# Designing a minibinder against methylmalonyl-CoA epimerase

The target is methylmalonyl-CoA epimerase from Candidatus Aminicenantes bacterium, possibly just one domain of it. Its site spans strands, helices and loops, and mixes hydrophobic with charged side chains.

Target sequence: MKIKKIDHIGIAVENLEASLEYWADKLGLERGESEAIPERGVKVAYLYPEKGPALEFITPWGEESPVRKFLENRGEGVHHLCFKVENLKAVMAELKEKGLSFLQEEPVRGAAGAQVAFIHPRVFNGVLLEFKEKKPKKEVKDKRK

Starting binder, 69 residues: QNIFLDPKHQKKTAKLMQRLQKKYAKKAGIEFDPKDYSKLYSSTIADLQWDAIDDVEKNREEYEKEILQ

Structure prediction before any mutation:
């Protein structure tokens, strides 16, 4: 099995700006871009440690937002954790041999065209796991989506 | 014993999850292709997983009957 690294950690919050300010101030994290995505009803923003994965903060934006349902049902906290892998089909086959199943039968194309698949949170202590295949290095900037 | 986590039912569970993700994407006005999420942001893709997961938990007996059919 070839887990390369943690790609990002998604964190759902009620008040994006308050959380970004607090986390950055108290932990010394570098603020990255923020983006409102009106057609999705979400706003996303990134905080970066000196090394390691981005923290991807997500919050409801506008009146209709899929993030509101998550917050209503589960509160603020870790929304998902994404591992970057070298070969997603191979990782899926190996984990299936170990008795695990995925929410997808095969990899699907995710954000920025990356192949992705998910494991149900009950399998790993309540954490929704995403597996994302490493892309050719030409498109490094797009991995943050 | 959670049959949705059992690899024996992997194909049927994956189809159920795709159907539910399509249902919730439609409710949100989001274009959805069950085999190509590239038009969606990563946070939206994760949200659709949670929507489907929560639906199954809320209606577990109904979906168990469907999977075991």
């Amino acid at each position: 099995m070839k887990i390369k690294k943690i790609d990002h950690i998604g964190i759902a919050v009620e008040n994006l700006e308050a959380s970004l300010e607090y986390w950055a101030d108290k932990l010394g994290l570098e603020r990255g871009e923020s983006e409102a995505i009106p057609e999705r009803g979400v706003k996303v923003a990134y905080l970066y440690p000196e090394k390691g994965p981005a923290l991807e903060f997500i919050t409801p934006w506008g009146e209709e937002s899929p993030v509101r349902k998550f917050l209503e049902n589960r509160g603020e906290g870790v929304h998902h954790l994404c591992f970057k892998v070298e070969n997603l089909k191979a990782v899926m086959a190996e984990l299936k041999e170990k008795g695990l199943s995925f929410l997808q039968e095969e990899p699907v194309r995710g954000a920025a065209g990356a192949q992705v698949a998910f494991i149900h949170p009950r399998v790993f202590n309540g954490v929704l796991l995403e597996f994302k295949e490493k892309k050719p290095k030409k498109e490094v900037k797009d991995k943050r989506k | 014993q959670n049959i949705f986590l059992d690899p024996k039912h992997q194909k049927k569970t994956a189809k159920l999850m795709q159907r539910l993700q399509k249902k919730y994407a439609k409710k949100a006005g989001i274009e959805f292709d069950p085999k190509d999420y590239s038009k969606l942001y990563s946070s939206t893709i994760a949200d659709l997983q949670w929507d489907a997961i929560d639906d199954v938990e809320k209606n577990r007996e109904e979906y168990e009957k469907e999977i075991l059919q």

All structures here are computed rather than measured, so every effect on binding is a prediction. Each trial alters the template, the best binder so far. The first template has no reliable pose on the target.

## Trial 1

What does p.Ala14Arg do in the binder's first helix?

Result: It is predicted to impair binding. Neither version settles into a dependable pose, so contacts cannot tell us why.

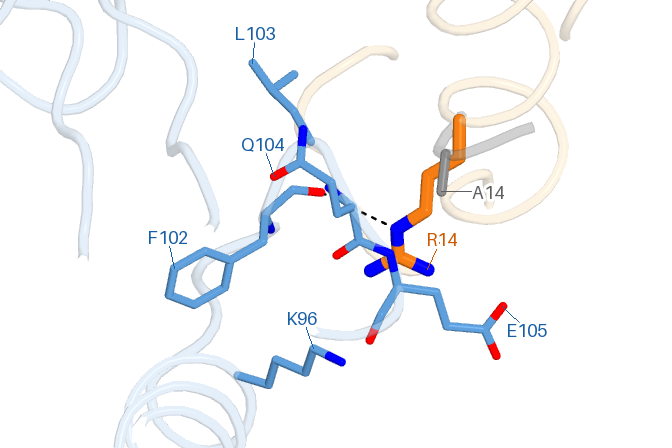
Close-up of p.Ala14Arg with target Leu103, Gln104 and Glu105, showing the old side chain in gray, the new in orange and the target in blue. Each close-up shows one of several predicted models, with close polar atoms joined by dashes; the text counts only contacts that most of the models share.

## Trial 2

How does p.Asp47Ser fare in the second helix?

Result: The modelled interaction gets much stronger, and this becomes the template. A defined pose appears, with Ser47 resting against target Pro66 and hydrogen-bonding to His79. The spot probably suits a small, neutral hydroxyl better than a carboxylate, which is costly to bury.

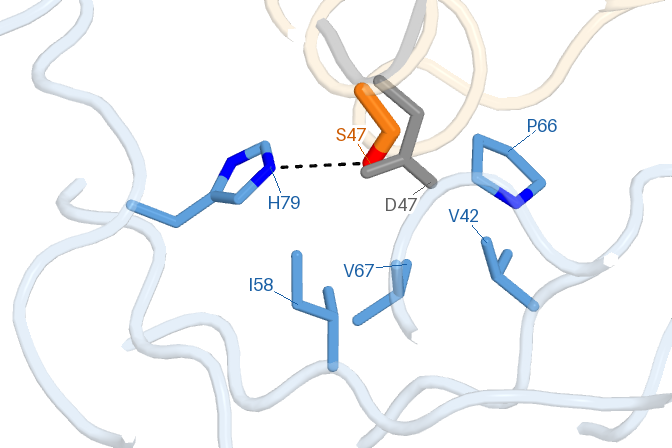
Close-up of p.Asp47Ser with target Pro66 and His79.

## Trial 3

What follows from p.Thr44Glu + p.Trp50Gln, both in the second helix?

Result: The predicted effect is strongly negative, and the pose is no longer reliable. In the template, Thr44 hydrogen-bonds to the backbone of target Arg40. Trp50 lies against target Phe70, Arg74, His79, Pro121 and Leu128, and bonds to the His79 backbone. Losing that broad ring is a plausible cause, but the two changes cannot be separated.

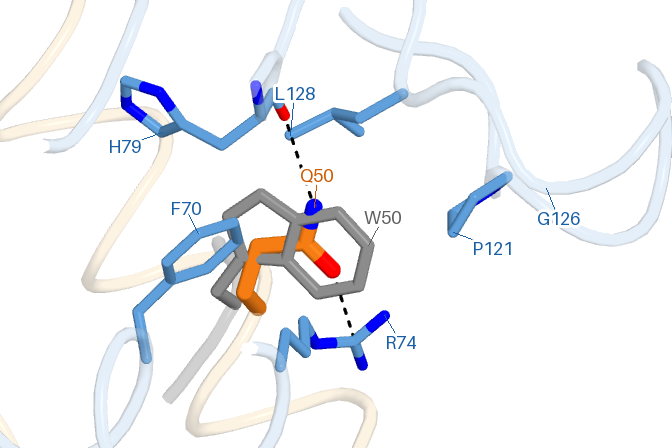
Close-up of p.Trp50Gln with target Phe70, Arg74, His79, Pro121 and Leu128.

## Trial 4

What about p.Leu5Phe, in the binder's opening loop?

Result: The change is expected to reduce affinity. Both side chains meet target His120, Arg122 and Val123, so the ring finds no new partner. Elsewhere, binder Gln49 reaches target Leu103, but binder Gln10 loses its packing against Ser101, and binder Arg60 nears the like-charged Arg122. These shifts may explain the loss.

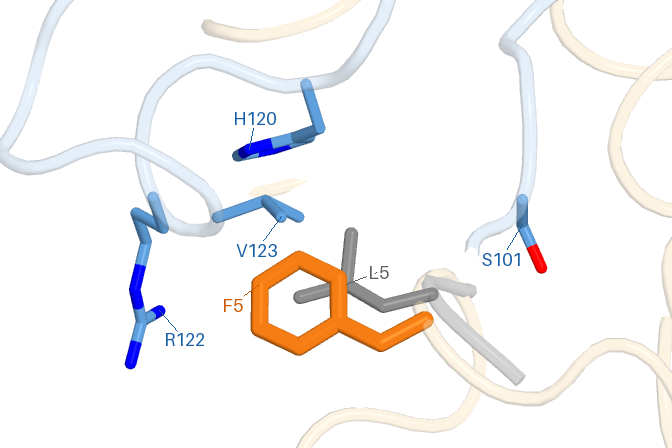
Close-up of p.Leu5Phe with target His120, Arg122 and Val123.

## Trial 5

What happens with p.Lys27Trp + p.Ser42Asp, one in each of the first two helices?

Result: The pair is predicted to improve binding, and both changes enter the template. Trp27 leans on target Glu64, which lysine only grazed. Ser42 made little contact, whereas Asp42 touches target His8, hydrogen-bonds to the Ala111 backbone and forms a salt bridge with Lys132. These links may offset repulsion from nearby target Glu130, though neither change can be credited alone.

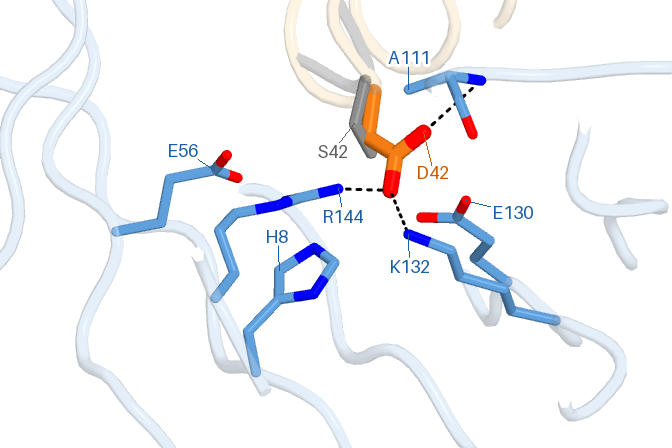
Close-up of p.Ser42Asp with target His8, Ala111, Glu130 and Lys132.

## Trial 6

How do the second-helix neighbours p.Ala46Glu + p.Ser47Asn perform?

Result: They are predicted to be very harmful, leaving no trustworthy pose. Ala46 sits against target His80 and Phe118, and Ser47 against Pro66 and His79. Both replacements are larger and one is charged, so either could disrupt a close fit.

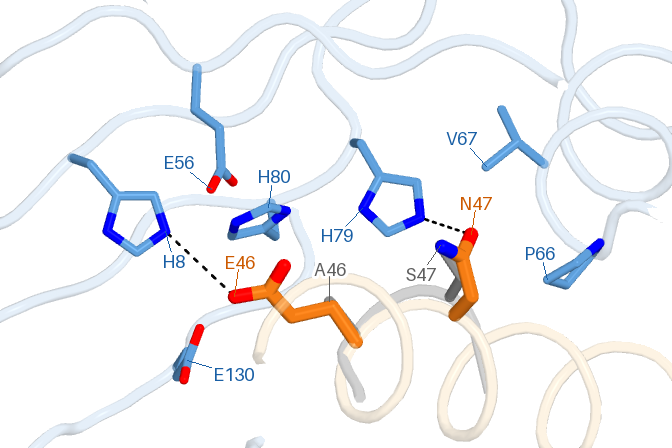
Close-up of p.Ala46Glu + p.Ser47Asn with target Pro66, His79 and His80.

## Trial 7

What does p.Ala14Arg do on the present template?

Result: The modelled interaction gets much weaker, and the pose becomes uncertain. Ala14 nestles against target Gln104 and Glu105. Arginine might seem a natural partner for that glutamate, but the helix probably lies too close to admit so long a side chain.

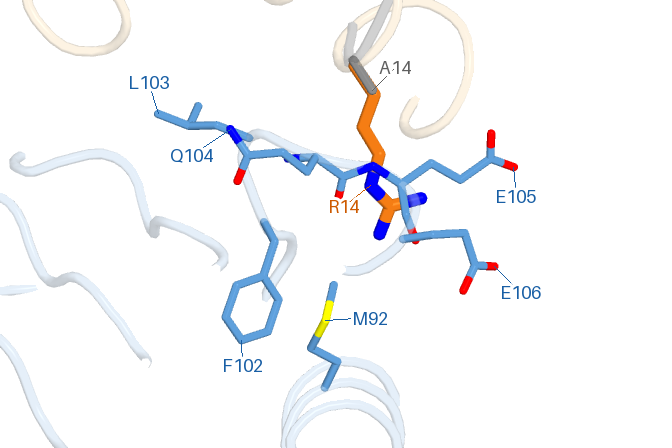
Close-up of p.Ala14Arg overlaid on the template's pose, with target Gln104 and Glu105.

## Trial 8

What is the effect of p.Met17Trp + p.Ile53Ser, in the first and second helices?

Result: The pair is predicted to be harmless but no better, so the template stays. Trp17 keeps methionine's contact with target Leu103 and adds His120. Ser53 gives up isoleucine's packing against target Leu103 and Pro121, but hydrogen-bonds to His120. Added bulk at one position may compensate for its removal at the other.

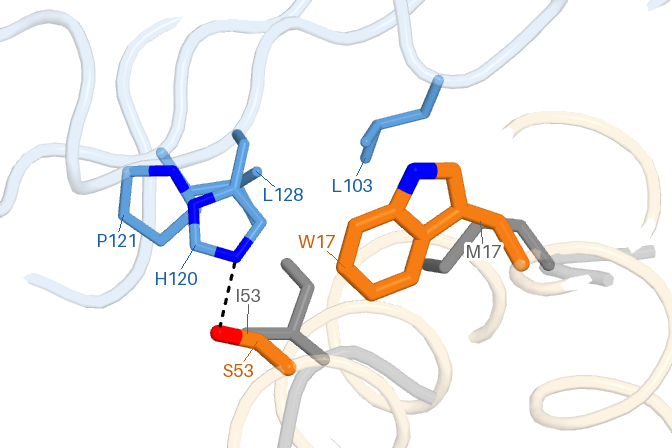
Close-up of p.Met17Trp + p.Ile53Ser with target Leu103, His120 and Pro121.

## Trial 9

How does p.Ser47Tyr compare?

Result: It is expected to reduce affinity sharply, and no convincing pose remains. Tyrosine retains a hydroxyl, but carries it on a large ring that probably cannot fit beside target Pro66 and His79. Together with the aspartate and asparagine variants, this suggests that space here is tight.

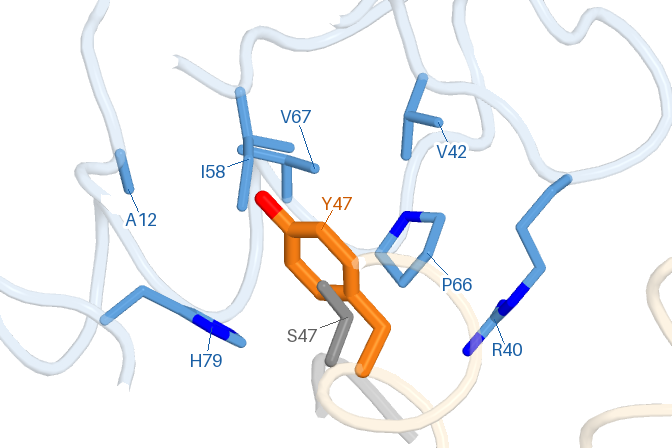
Close-up of p.Ser47Tyr with target Ile58, Pro66, Val67 and His79.

## Trial 10

What comes of p.Ile30Leu, in the loop after the first helix?

Result: The predicted effect is neutral, and the template keeps isoleucine. Leucine still meets target Arg40 and Pro66, while losing Gly41. Either hydrophobic shape seems to serve.

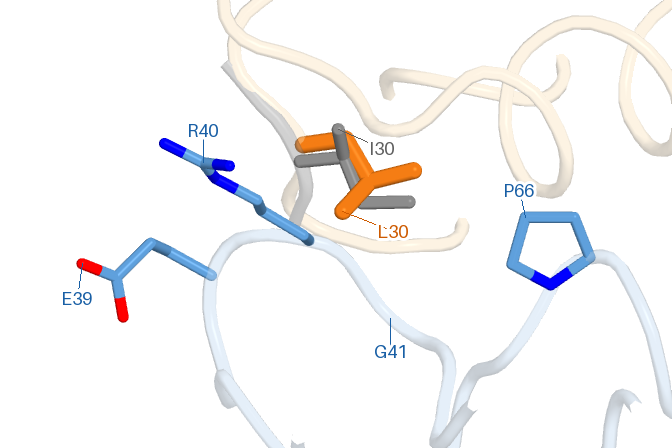
Close-up of p.Ile30Leu with target Arg40, Gly41 and Pro66.

## Trial 11

What does p.Gln49Leu do in the second helix?

Result: The change is expected to enhance affinity and joins the template. Gln49 hydrogen-bonds to target Gln104 and touches Phe118 and Leu128, whereas Leu49 lies against Leu103 and Phe118. A nonpolar side chain probably suits this hydrophobic patch well enough to outweigh the lost bond and a few contacts lost elsewhere.

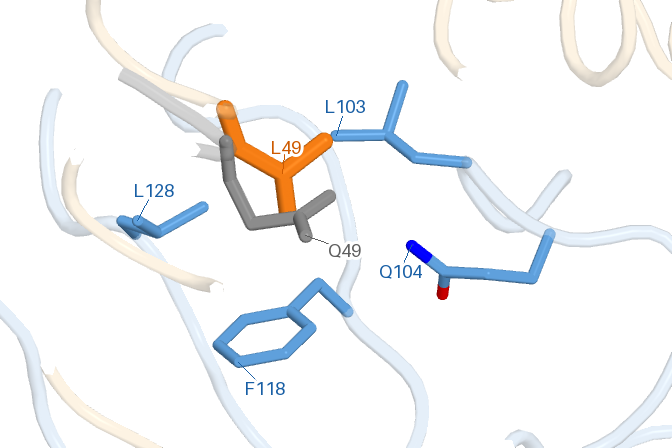
Close-up of p.Gln49Leu with target Leu103, Gln104, Phe118 and Leu128.

## Trial 12

How does p.Leu5Phe fare in this background?

Result: The modelled interaction gets weaker. Phe5 keeps leucine's contacts with target His120 and Val123, adds Arg122, and bonds through its backbone to Ser101. Hydrogen bonds also appear elsewhere, although binder Pro7 loses target Leu100. The contacts do not readily explain the decline.

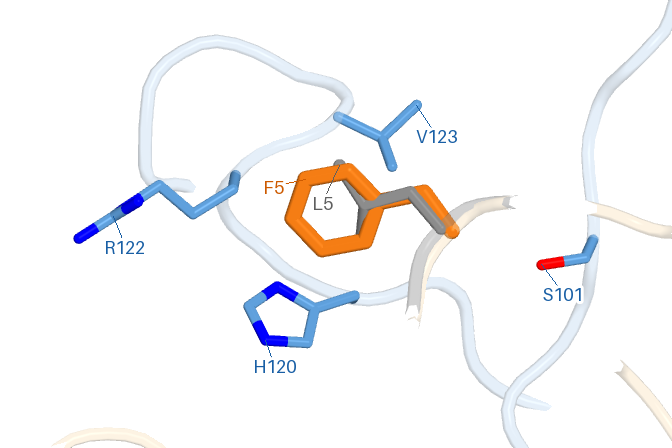
Close-up of p.Leu5Phe with target Ser101, His120, Arg122 and Val123.

## Trial 13

What about p.Ala28Leu, at the end of the first helix?

Result: It is predicted to impair binding. Alanine touches target Glu64, and leucine extends to Ser65 and Pro66 too. However, binder Trp27 loses target Glu64 and binder Ile30 loses Gly41, suggesting that the extra bulk displaces its neighbours.

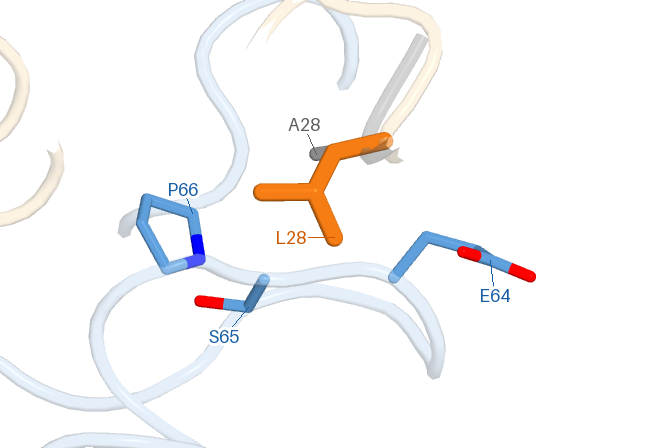
Close-up of p.Ala28Leu with target Glu64, Ser65 and Pro66.

## Trial 14

What happens with p.Asp6Leu, in the opening loop?

Result: Predicted binding is essentially unchanged, and the template stays. Both residues merely brush target Ser101, which probably explains why removing the charge matters so little.

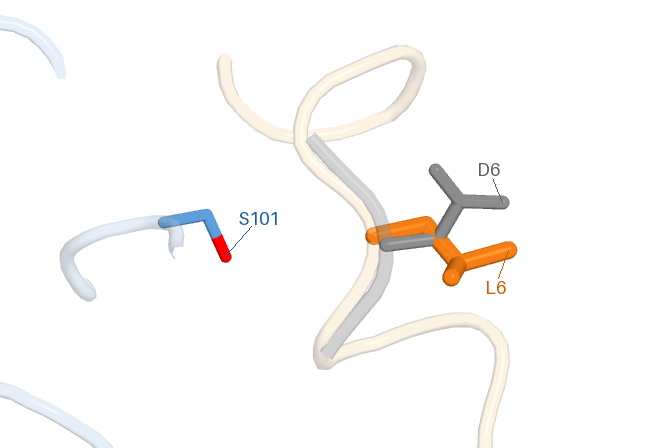
Close-up of p.Asp6Leu with target Ser101.

## Trial 15

How does p.Asp51Glu behave in the second helix?

Result: The modelled interaction stays about as strong, so aspartate is retained. The longer glutamate keeps target Pro66 and reaches Lys69, but binder Glu57 loses its salt bridge with target Arg122. Gain and loss may cancel.

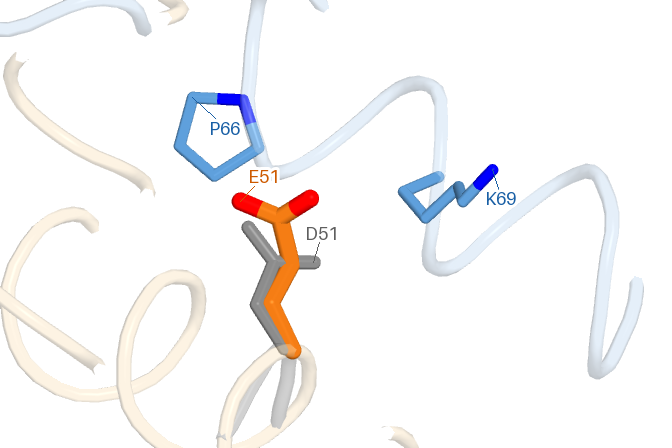
Close-up of p.Asp51Glu with target Pro66 and Lys69.

## Trial 16

What does p.Gln10Leu do in the first helix?

Result: The predicted effect is strongly negative. Gln10 rests on target Ser101 and hydrogen-bonds to the Phe102 backbone. Leucine cannot make that bond and holds no lasting contact. Binder Pro7, Ala14 and Ala28 also lose contacts, suggesting that the amide helps position the whole helix.

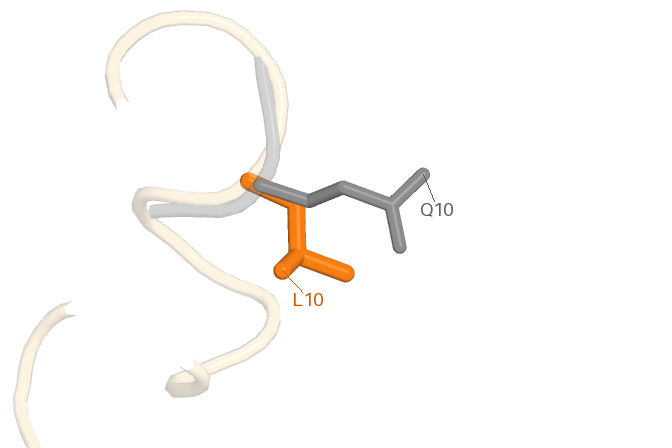
Close-up of p.Gln10Leu, with the template overlaid on the variant's pose.

## What this target wants

The best design comes from trial 11 and carries p.Lys27Trp + p.Ser42Asp + p.Asp47Ser + p.Gln49Leu. It has a confidently modelled interface and is predicted to bind far better than the starting binder.

Final sequence: QNIFLDPKHQKKTAKLMQRLQKKYAKWAGIEFDPKDYSKLYDSTIASLLWDAIDDVEKNREEYEKEILQ

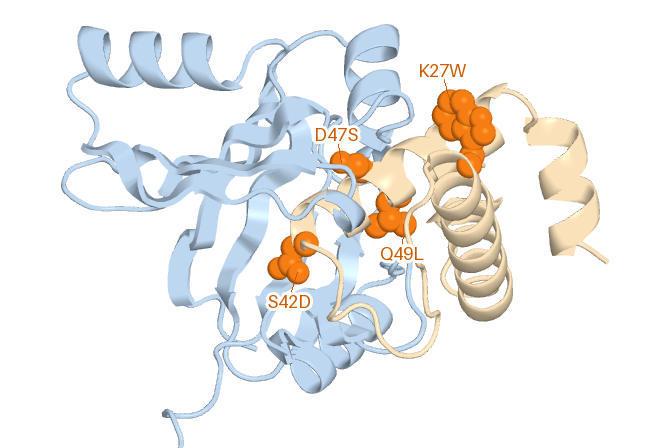
The final complex, with the target in pale blue, the binder in pale orange and the changed side chains as orange spheres.

The predictions favor an interface centred on the binder's second helix, with a small, polar Ser47 beside target His79 and a hydrophobic Leu49 against Leu103 and Phe118. The models also support a compact Ala46, a broad aromatic Trp50, an acidic Asp42 facing target Lys132, and Trp27 against target Glu64, although these are tested only in pairs. In the first helix, they favor Gln10 for its hydrogen bond to the target backbone, and small alanines at 14 and 28.

Binder positions 6, 30 and 51 appear tolerant of the changes tried. The predictions argue against added bulk at 5, 14, 28 and 47, a charge at 47, and a nonpolar side chain at 10.